Researcher: The target is ClpX 2 from Achromobacter, the ATP-binding subunit of the ATP-dependent Clp protease, or possibly one domain of it. The binder is a nanobody.

Target sequence: MDEPKKRRRHKKQPEILRCSFCDKTQHEVRKLIAGLAVLICDECVDQCNAIIEDAELQEAKANPKSIPAYLQRQHEAVRRMLDKTLEVACLQTSSTIPSITATKH

Starting nanobody: QVQLVESGGGLVQAGDSLTLSCAASGRTAIIFAVGWFRQHPGKEREFVASIRSRGGSTYYADSVKGRFTISRDDVKNMVYLQMNSLKPEDTAVYYCAAQINFRSAKRAENYQYWGQGTQVTVSS

Where do they meet?

Modeller: At a helical surface running from target Glu43 to Gln58, beside the loop residues Phe21, Cys22 and Lys24. Numbering is sequential along each chain, with no antibody scheme. All structures and binding changes here are computed predictions, not observations.

The binder's CDR1 loop lies against target Gln47, Asp54 and Gln58. CDR2 covers Glu43, Asp46, Gln47 and part of the target loop, while CDR3 supplies Phe102 to a largely nonpolar patch.

Researcher: What happens in the first round, with the binder edits p.Phe32Val/p.Gly55Leu?

Modeller: The variant ranks lower than the start. Originally, Phe32 in CDR1 rests against target Gln47, and Gly55 in CDR2 grazes Glu43. The edited nanobody cannot be placed reliably. Losing the broad ring or crowding the glycine's position could each be responsible.

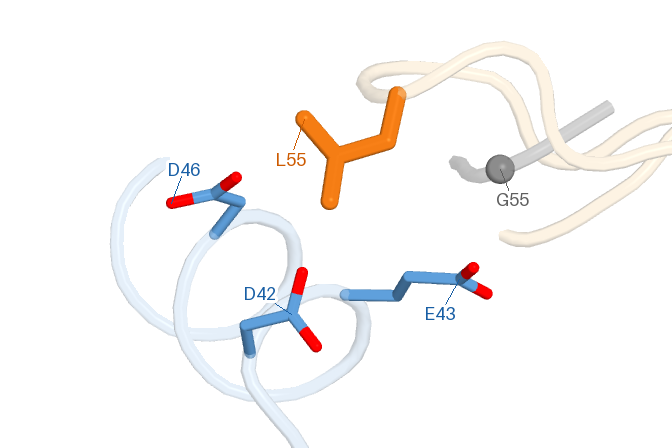
The binder edit p.Gly55Leu is shown with the old residue gray, the new one orange, and target Asp42, Glu43 and Asp46 blue. Here and below, any dashes link polar atoms that lie close in one sampled model; a bond that most other predictions lack is treated as absent in the text.

Researcher: How does p.Ile30Met in CDR1 fare?

Modeller: It is predicted to impair binding greatly. Ile30 hydrogen-bonds through its backbone to target Gln47 and lies against Asp54, whereas the methionine variant has no dependable pose. Methionine has the same backbone groups, so I infer that the side chain's shape helps hold them in position.

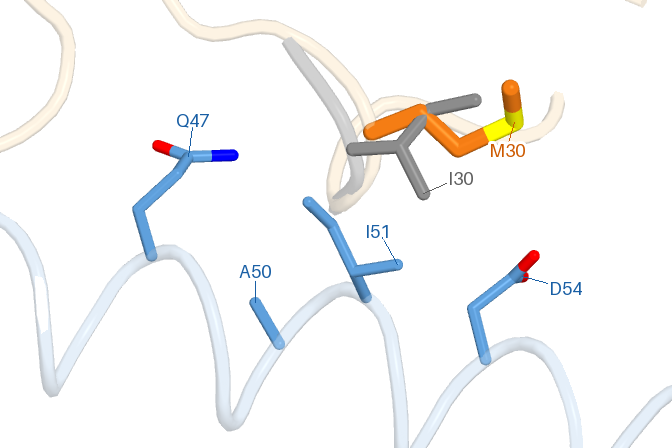
The p.Ile30Met variant is laid onto the earlier pose beside target Gln47, Ala50, Ile51 and Asp54.

Researcher: And next door, p.Ile31Trp?

Modeller: The ranking is essentially unchanged, and the edit is not kept. The backbone hydrogen bond from Ile31 to target Gln47 gives way to a glancing contact. The large ring finds no substantial packing, and that bond seems dispensable.

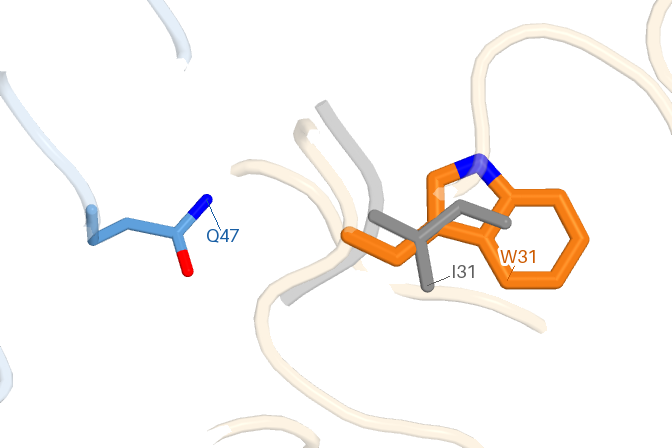
The edit p.Ile31Trp is shown with target Gln47.

Researcher: What about p.Phe102Leu in CDR3?

Modeller: The modelled interface deteriorates sharply. Phe102 nestles among target Phe21, Cys44, Gln47, Cys48 and Ile51, spanning loop and helix. With leucine, no convincing arrangement emerges. Leucine is also hydrophobic, so the patch probably needs the reach and flat face of the ring.

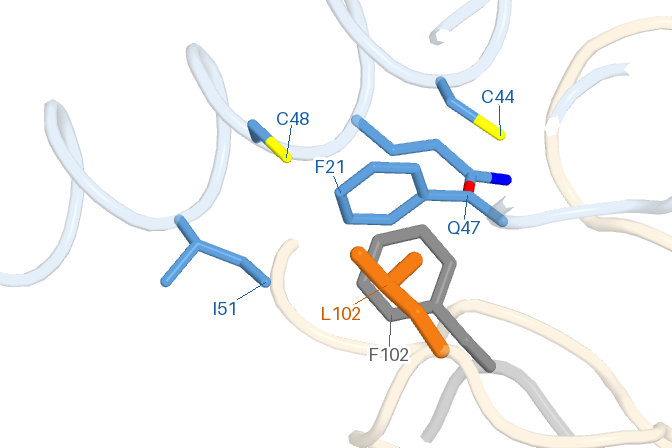
The edit p.Phe102Leu appears among target Phe21, Cys44, Gln47, Cys48 and Ile51.

Researcher: What does p.Ile30Glu do?

Modeller: This variant is expected to be a much weaker binder. Its placement is uncertain, so Ile30's contacts with target Gln47 and Asp54 have no clear successors. A carboxylate beside Asp54 could add repulsion to the loss of isoleucine's shape.

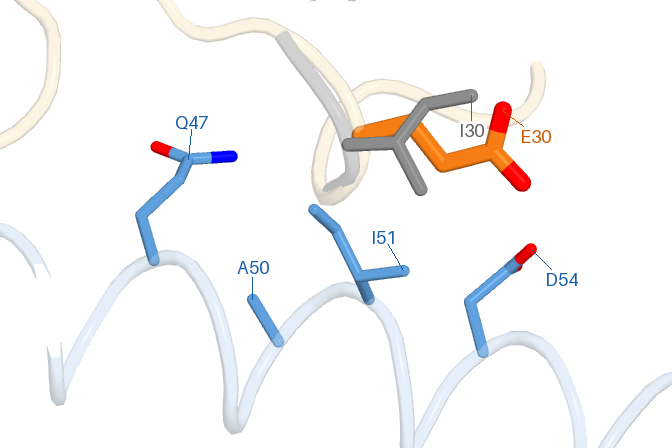
The p.Ile30Glu variant is overlaid on the earlier pose with target Gln47, Ala50, Ile51 and Asp54.

Researcher: And p.Ala29Phe, also in CDR1?

Modeller: It is inferior by the score. Ala29 only brushes target Gln47 and Ala50, and the phenylalanine variant has no reliable pose. A light contact need not mean spare room, and the ring may disturb the loop.

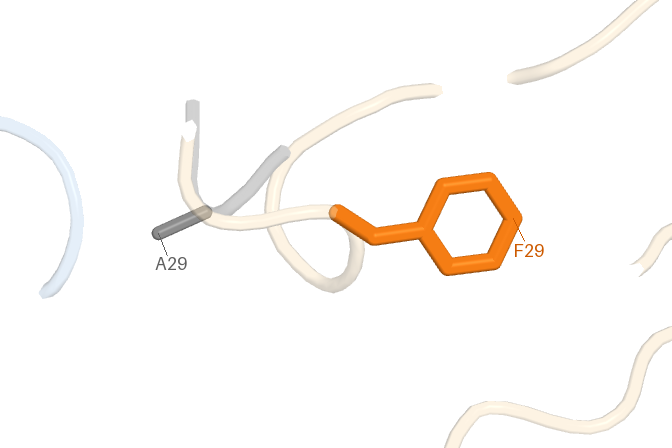
The p.Ala29Phe variant is laid onto the earlier pose, with no target residue close enough to draw.

Researcher: How does the round with p.Arg52Ile in CDR2 go?

Modeller: The design ranks far lower. Arg52 leans on target Cys22 but also sits near the positive Lys24. Isoleucine removes that like-charge pairing, yet the complex becomes uncertain. Arginine's length, or its charge near the acidic part of the helix, may outweigh any repulsion.

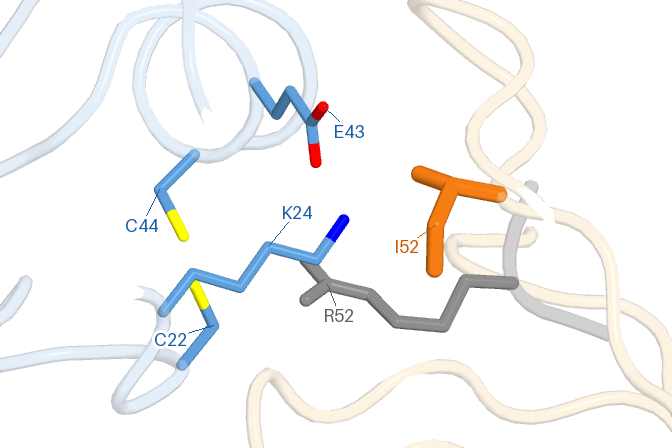
The edit p.Arg52Ile is shown with target Cys22, Lys24, Glu43 and Cys44.

Researcher: What comes of p.Ile30Val?

Modeller: The modelled interface deteriorates severely. Valine keeps isoleucine's branching and is just one carbon smaller, but no trustworthy pose preserves the contacts with target Gln47 and Asp54. Taken with methionine and glutamate, this suggests that both size and shape matter here.

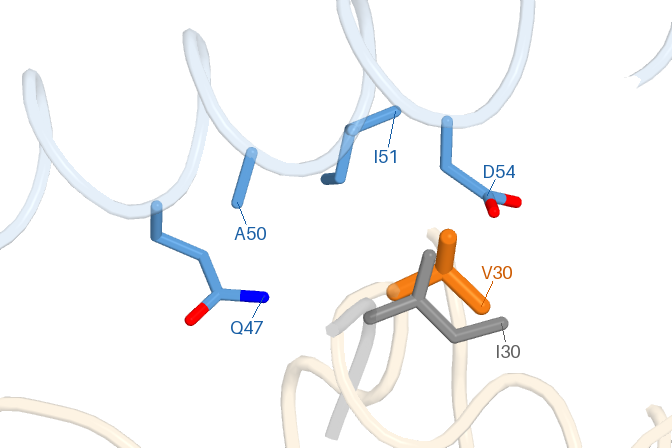
The edit p.Ile30Val appears beside target Gln47, Ala50, Ile51 and Asp54.

Researcher: And p.Phe32Leu?

Modeller: By the score it is far inferior. The ring that lies against target Gln47 is gone, and the docking is unresolved. As with the earlier valine, an aliphatic side chain may substitute poorly for a flat surface against glutamine.

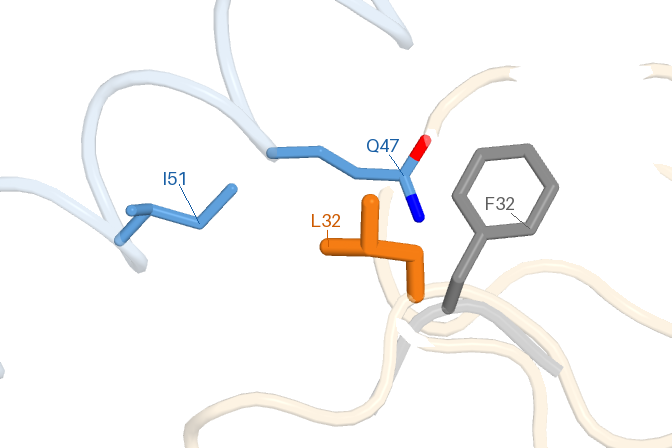
The edit p.Phe32Leu is shown with target Gln47 and Ile51.

Researcher: What about p.Arg52Ser/p.Ser53Phe in CDR2?

Modeller: Together they are predicted to impair binding heavily. Before the edits, Arg52 contacts target Cys22 and Ser53 skims Gln47; afterwards there is no credible placement. Shortening residue 52 could suffice, judging by isoleucine, but the added bulk at 53 cannot be assessed separately.

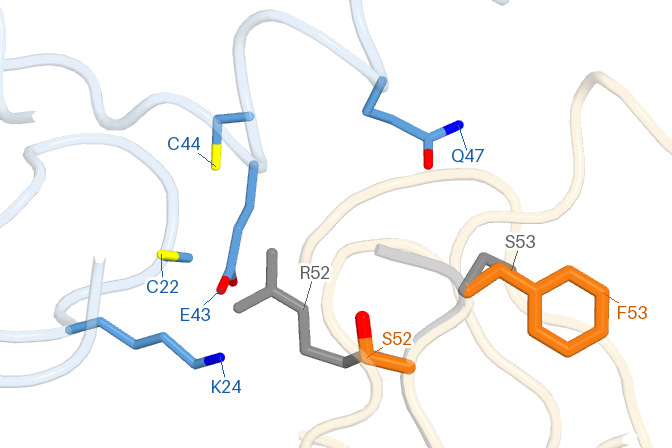
The p.Arg52Ser/p.Ser53Phe variant is laid onto the earlier pose near target Cys22, Lys24, Glu43, Cys44 and Gln47.

Researcher: And p.Ser53Asp/p.Arg54Tyr?

Modeller: That pair ranks much lower. Ser53 lies lightly on target Gln47, while Arg54 stretches across Glu43, Asp46 and Gln47. The variant's contacts are uncertain, but adding a negative charge and removing a positive one plausibly suits this acidic surface poorly.

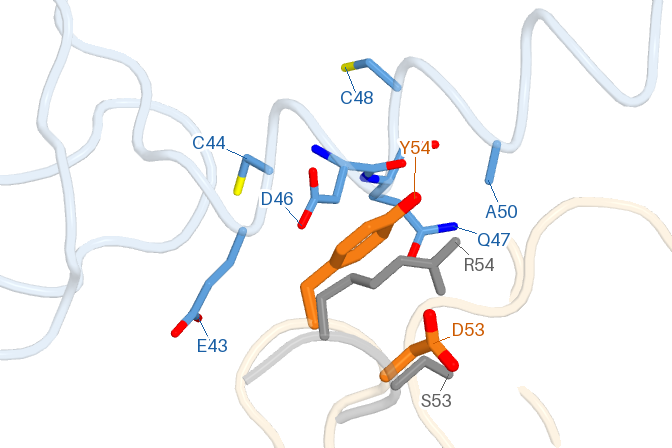
The p.Ser53Asp/p.Arg54Tyr variant is overlaid on the earlier pose, with target residues including Glu43, Asp46 and Gln47.

Researcher: How does p.Ala29Ile compare?

Modeller: It is expected to be a weaker binder, so the start remains the best design so far. Alanine's faint contacts with target Gln47 and Ala50 give way to an unsettled pose. Both larger replacements lose ground, suggesting this position prefers something small.

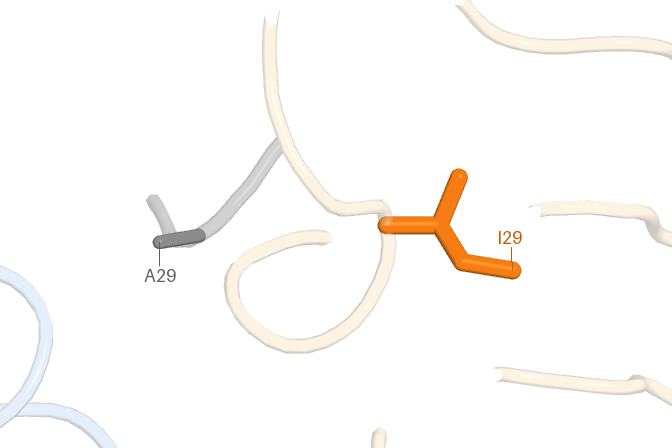
The p.Ala29Ile variant is laid onto the earlier pose, with no target residue within drawing distance.

Researcher: What happens with p.Ala105Gly in CDR3?

Modeller: The modelled interface improves greatly, and this becomes the best design so far. Neither alanine nor glycine touches the target consistently, so direct contacts do not explain the gain. Glycine allows backbone angles that alanine disfavors, which might help CDR3 settle. Gly105 is carried forward.

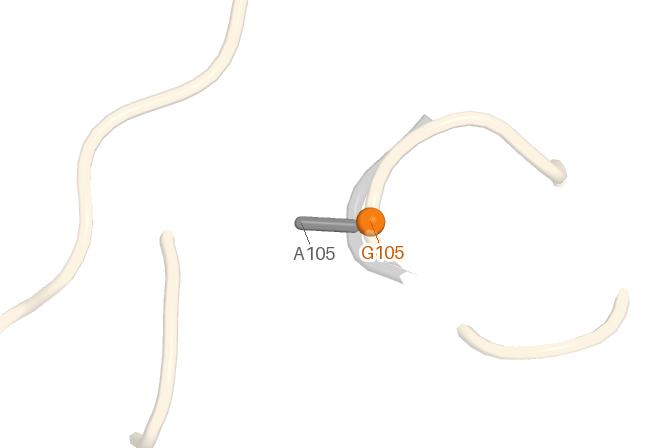
The edit p.Ala105Gly is shown with no target residue near enough to draw.

Researcher: On that background, what does p.Arg27Leu/p.Arg52Pro do?

Modeller: It ranks far lower. Arg27 in CDR1 forms a salt bridge with target Asp54 and rests on Gln58, while Arg52 remains near Lys24. The variant cannot be docked with confidence. Leucine cannot make the bridge and proline constrains the CDR2 backbone, so either edit could be costly.

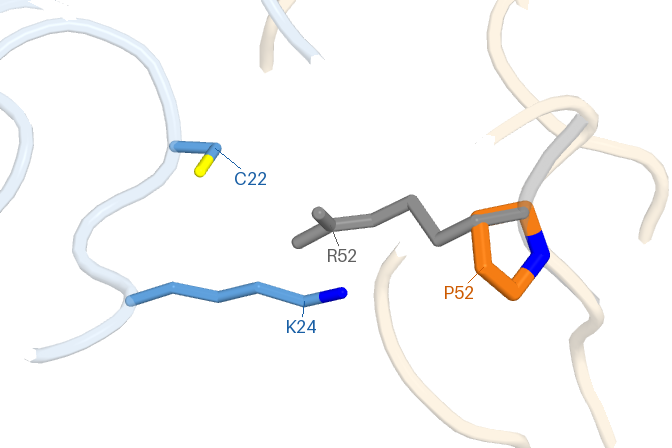
The edit p.Arg52Pro is shown with target Cys22 and Lys24, the variant laid onto the earlier pose.

Researcher: And p.Arg54Lys?

Modeller: It is about level by the score, and Arg54 stays. Lysine lies against the same target residues, Glu43, Asp46 and Gln47. A long, positive side chain appears sufficient, without arginine's particular head group.

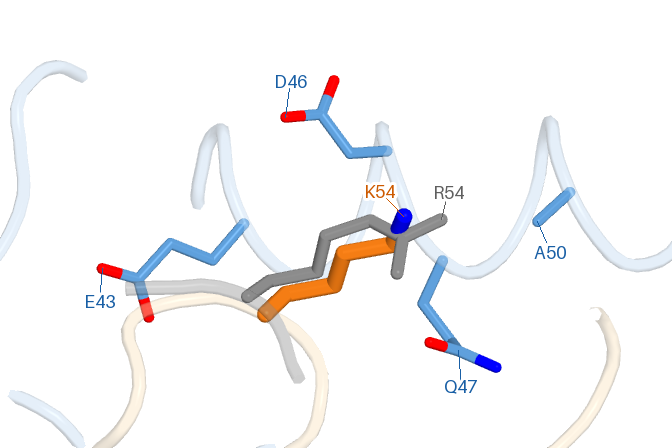
The edit p.Arg54Lys appears with target Glu43, Asp46, Gln47 and Ala50.

Researcher: How does the round with p.Phe32Tyr/p.Arg103Gly turn out?

Modeller: The pair is predicted to improve binding, and both edits join the best design so far. Tyr32 keeps an aromatic ring against target Gln47. In CDR3, Arg103 has no stable target contact, whereas Gly103 just reaches target Phe21. Binder Phe102 regains packing with Cys48, missing in the preceding best, while it and Ile30 lose contact with target Ile51. The new hydroxyl or a more flexible CDR3 might help, but neither edit is isolated.

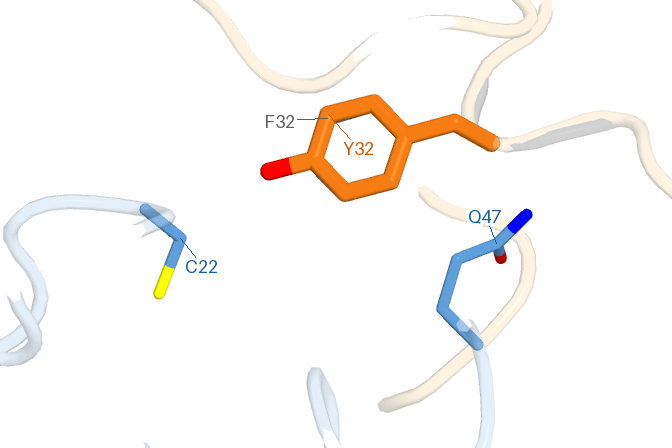
The edit p.Phe32Tyr is shown with target Cys22 and Gln47.

Researcher: What about p.Arg27Lys/p.Ile31Met?

Modeller: The result is far inferior by the score, and is dropped. Lys27 loses arginine's salt bridge to target Asp54 and its packing against Gln58. Residue 31 only grazes Gln47, before and after. Binder Arg54 also loses its Glu43 packing and a hydrogen bond to Gln47.

New contacts fail to compensate: Tyr32 with target Cys44, Phe102 with Ile51, and a backbone hydrogen bond between Gly103 and Phe21. Arginine's reach and forked tip may matter at 27, though methionine could share the blame.

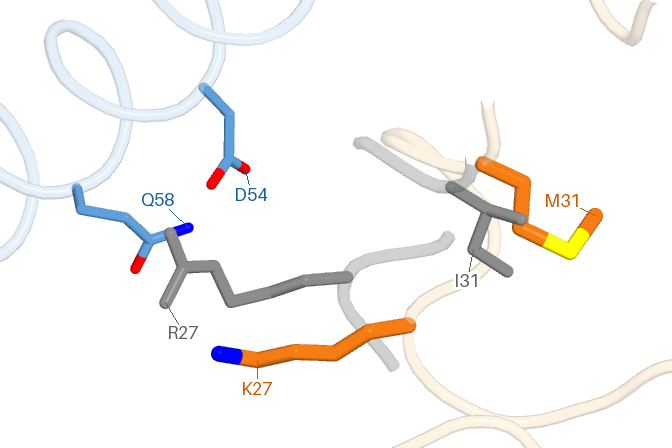
The edits p.Arg27Lys/p.Ile31Met appear with target Asp54 and Gln58.

Researcher: And p.Ile30Leu/p.Ile31Asn?

Modeller: The modelled interface deteriorates greatly, and neither edit is kept. Leu30 loses isoleucine's backbone bond to target Gln47 and its contact with Asp54, while Asn31 still only brushes Gln47. Binder Arg54 lets go of Glu43 and Gln47, although Arg52 gains packing with Glu43 and Gly103 a backbone bond to Phe21. Leucine's different branching may displace CDR1, consistent with the other replacements at 30, but asparagine's share is unknown.

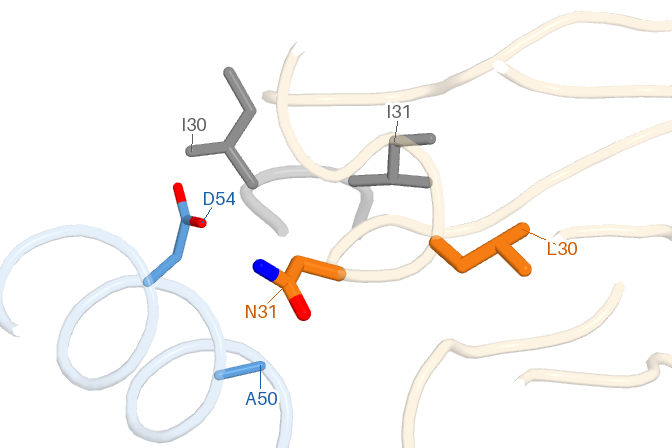
The edits p.Ile30Leu/p.Ile31Asn are shown with target Ala50 and Asp54, the old binder laid onto the new pose.

Researcher: Which design is best overall?

Modeller: The one carrying p.Phe32Tyr/p.Arg103Gly/p.Ala105Gly. It ranks far higher than the start, with a confidently predicted interface.

Its sequence: QVQLVESGGGLVQAGDSLTLSCAASGRTAIIYAVGWFRQHPGKEREFVASIRSRGGSTYYADSVKGRFTISRDDVKNMVYLQMNSLKPEDTAVYYCAAQINFGSGKRAENYQYWGQGTQVTVSS

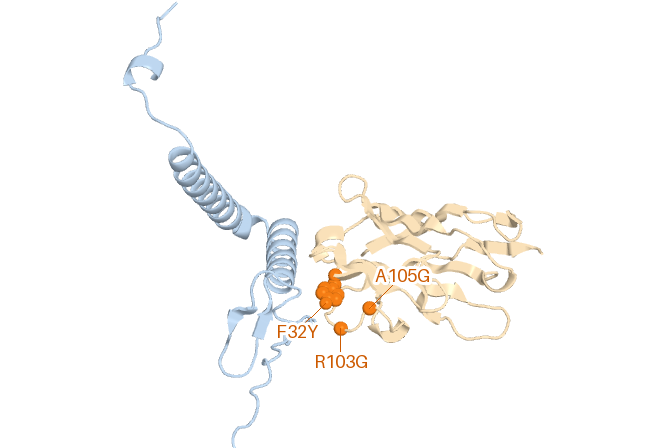
The whole final complex shows the target in pale blue and the binder in pale orange, with orange spheres marking p.Phe32Tyr/p.Arg103Gly/p.Ala105Gly.

Researcher: What does this target want from a binder?

Modeller: The predictions favor surrounding target Gln47 with all three loops. That means an aromatic ring at binder position 32, isoleucine at 30 with its backbone hydrogen bond, and Phe102, which also covers target Phe21, Cys44 and Cys48.

They also favor long, positive side chains facing the acidic residues: Arg27 bridging to target Asp54, Arg52 bridging to Glu43 in the final model despite nearby Lys24, and arginine or lysine at 54. Binder Ser57 hydrogen-bonds to Lys24, though no edit tests it. Glycine is favored at 105, and possibly at 103.

They argue against bulk at 29, aliphatic replacements for the rings at 32 and 102, shorter residues at 52, and even close relatives of isoleucine at 30.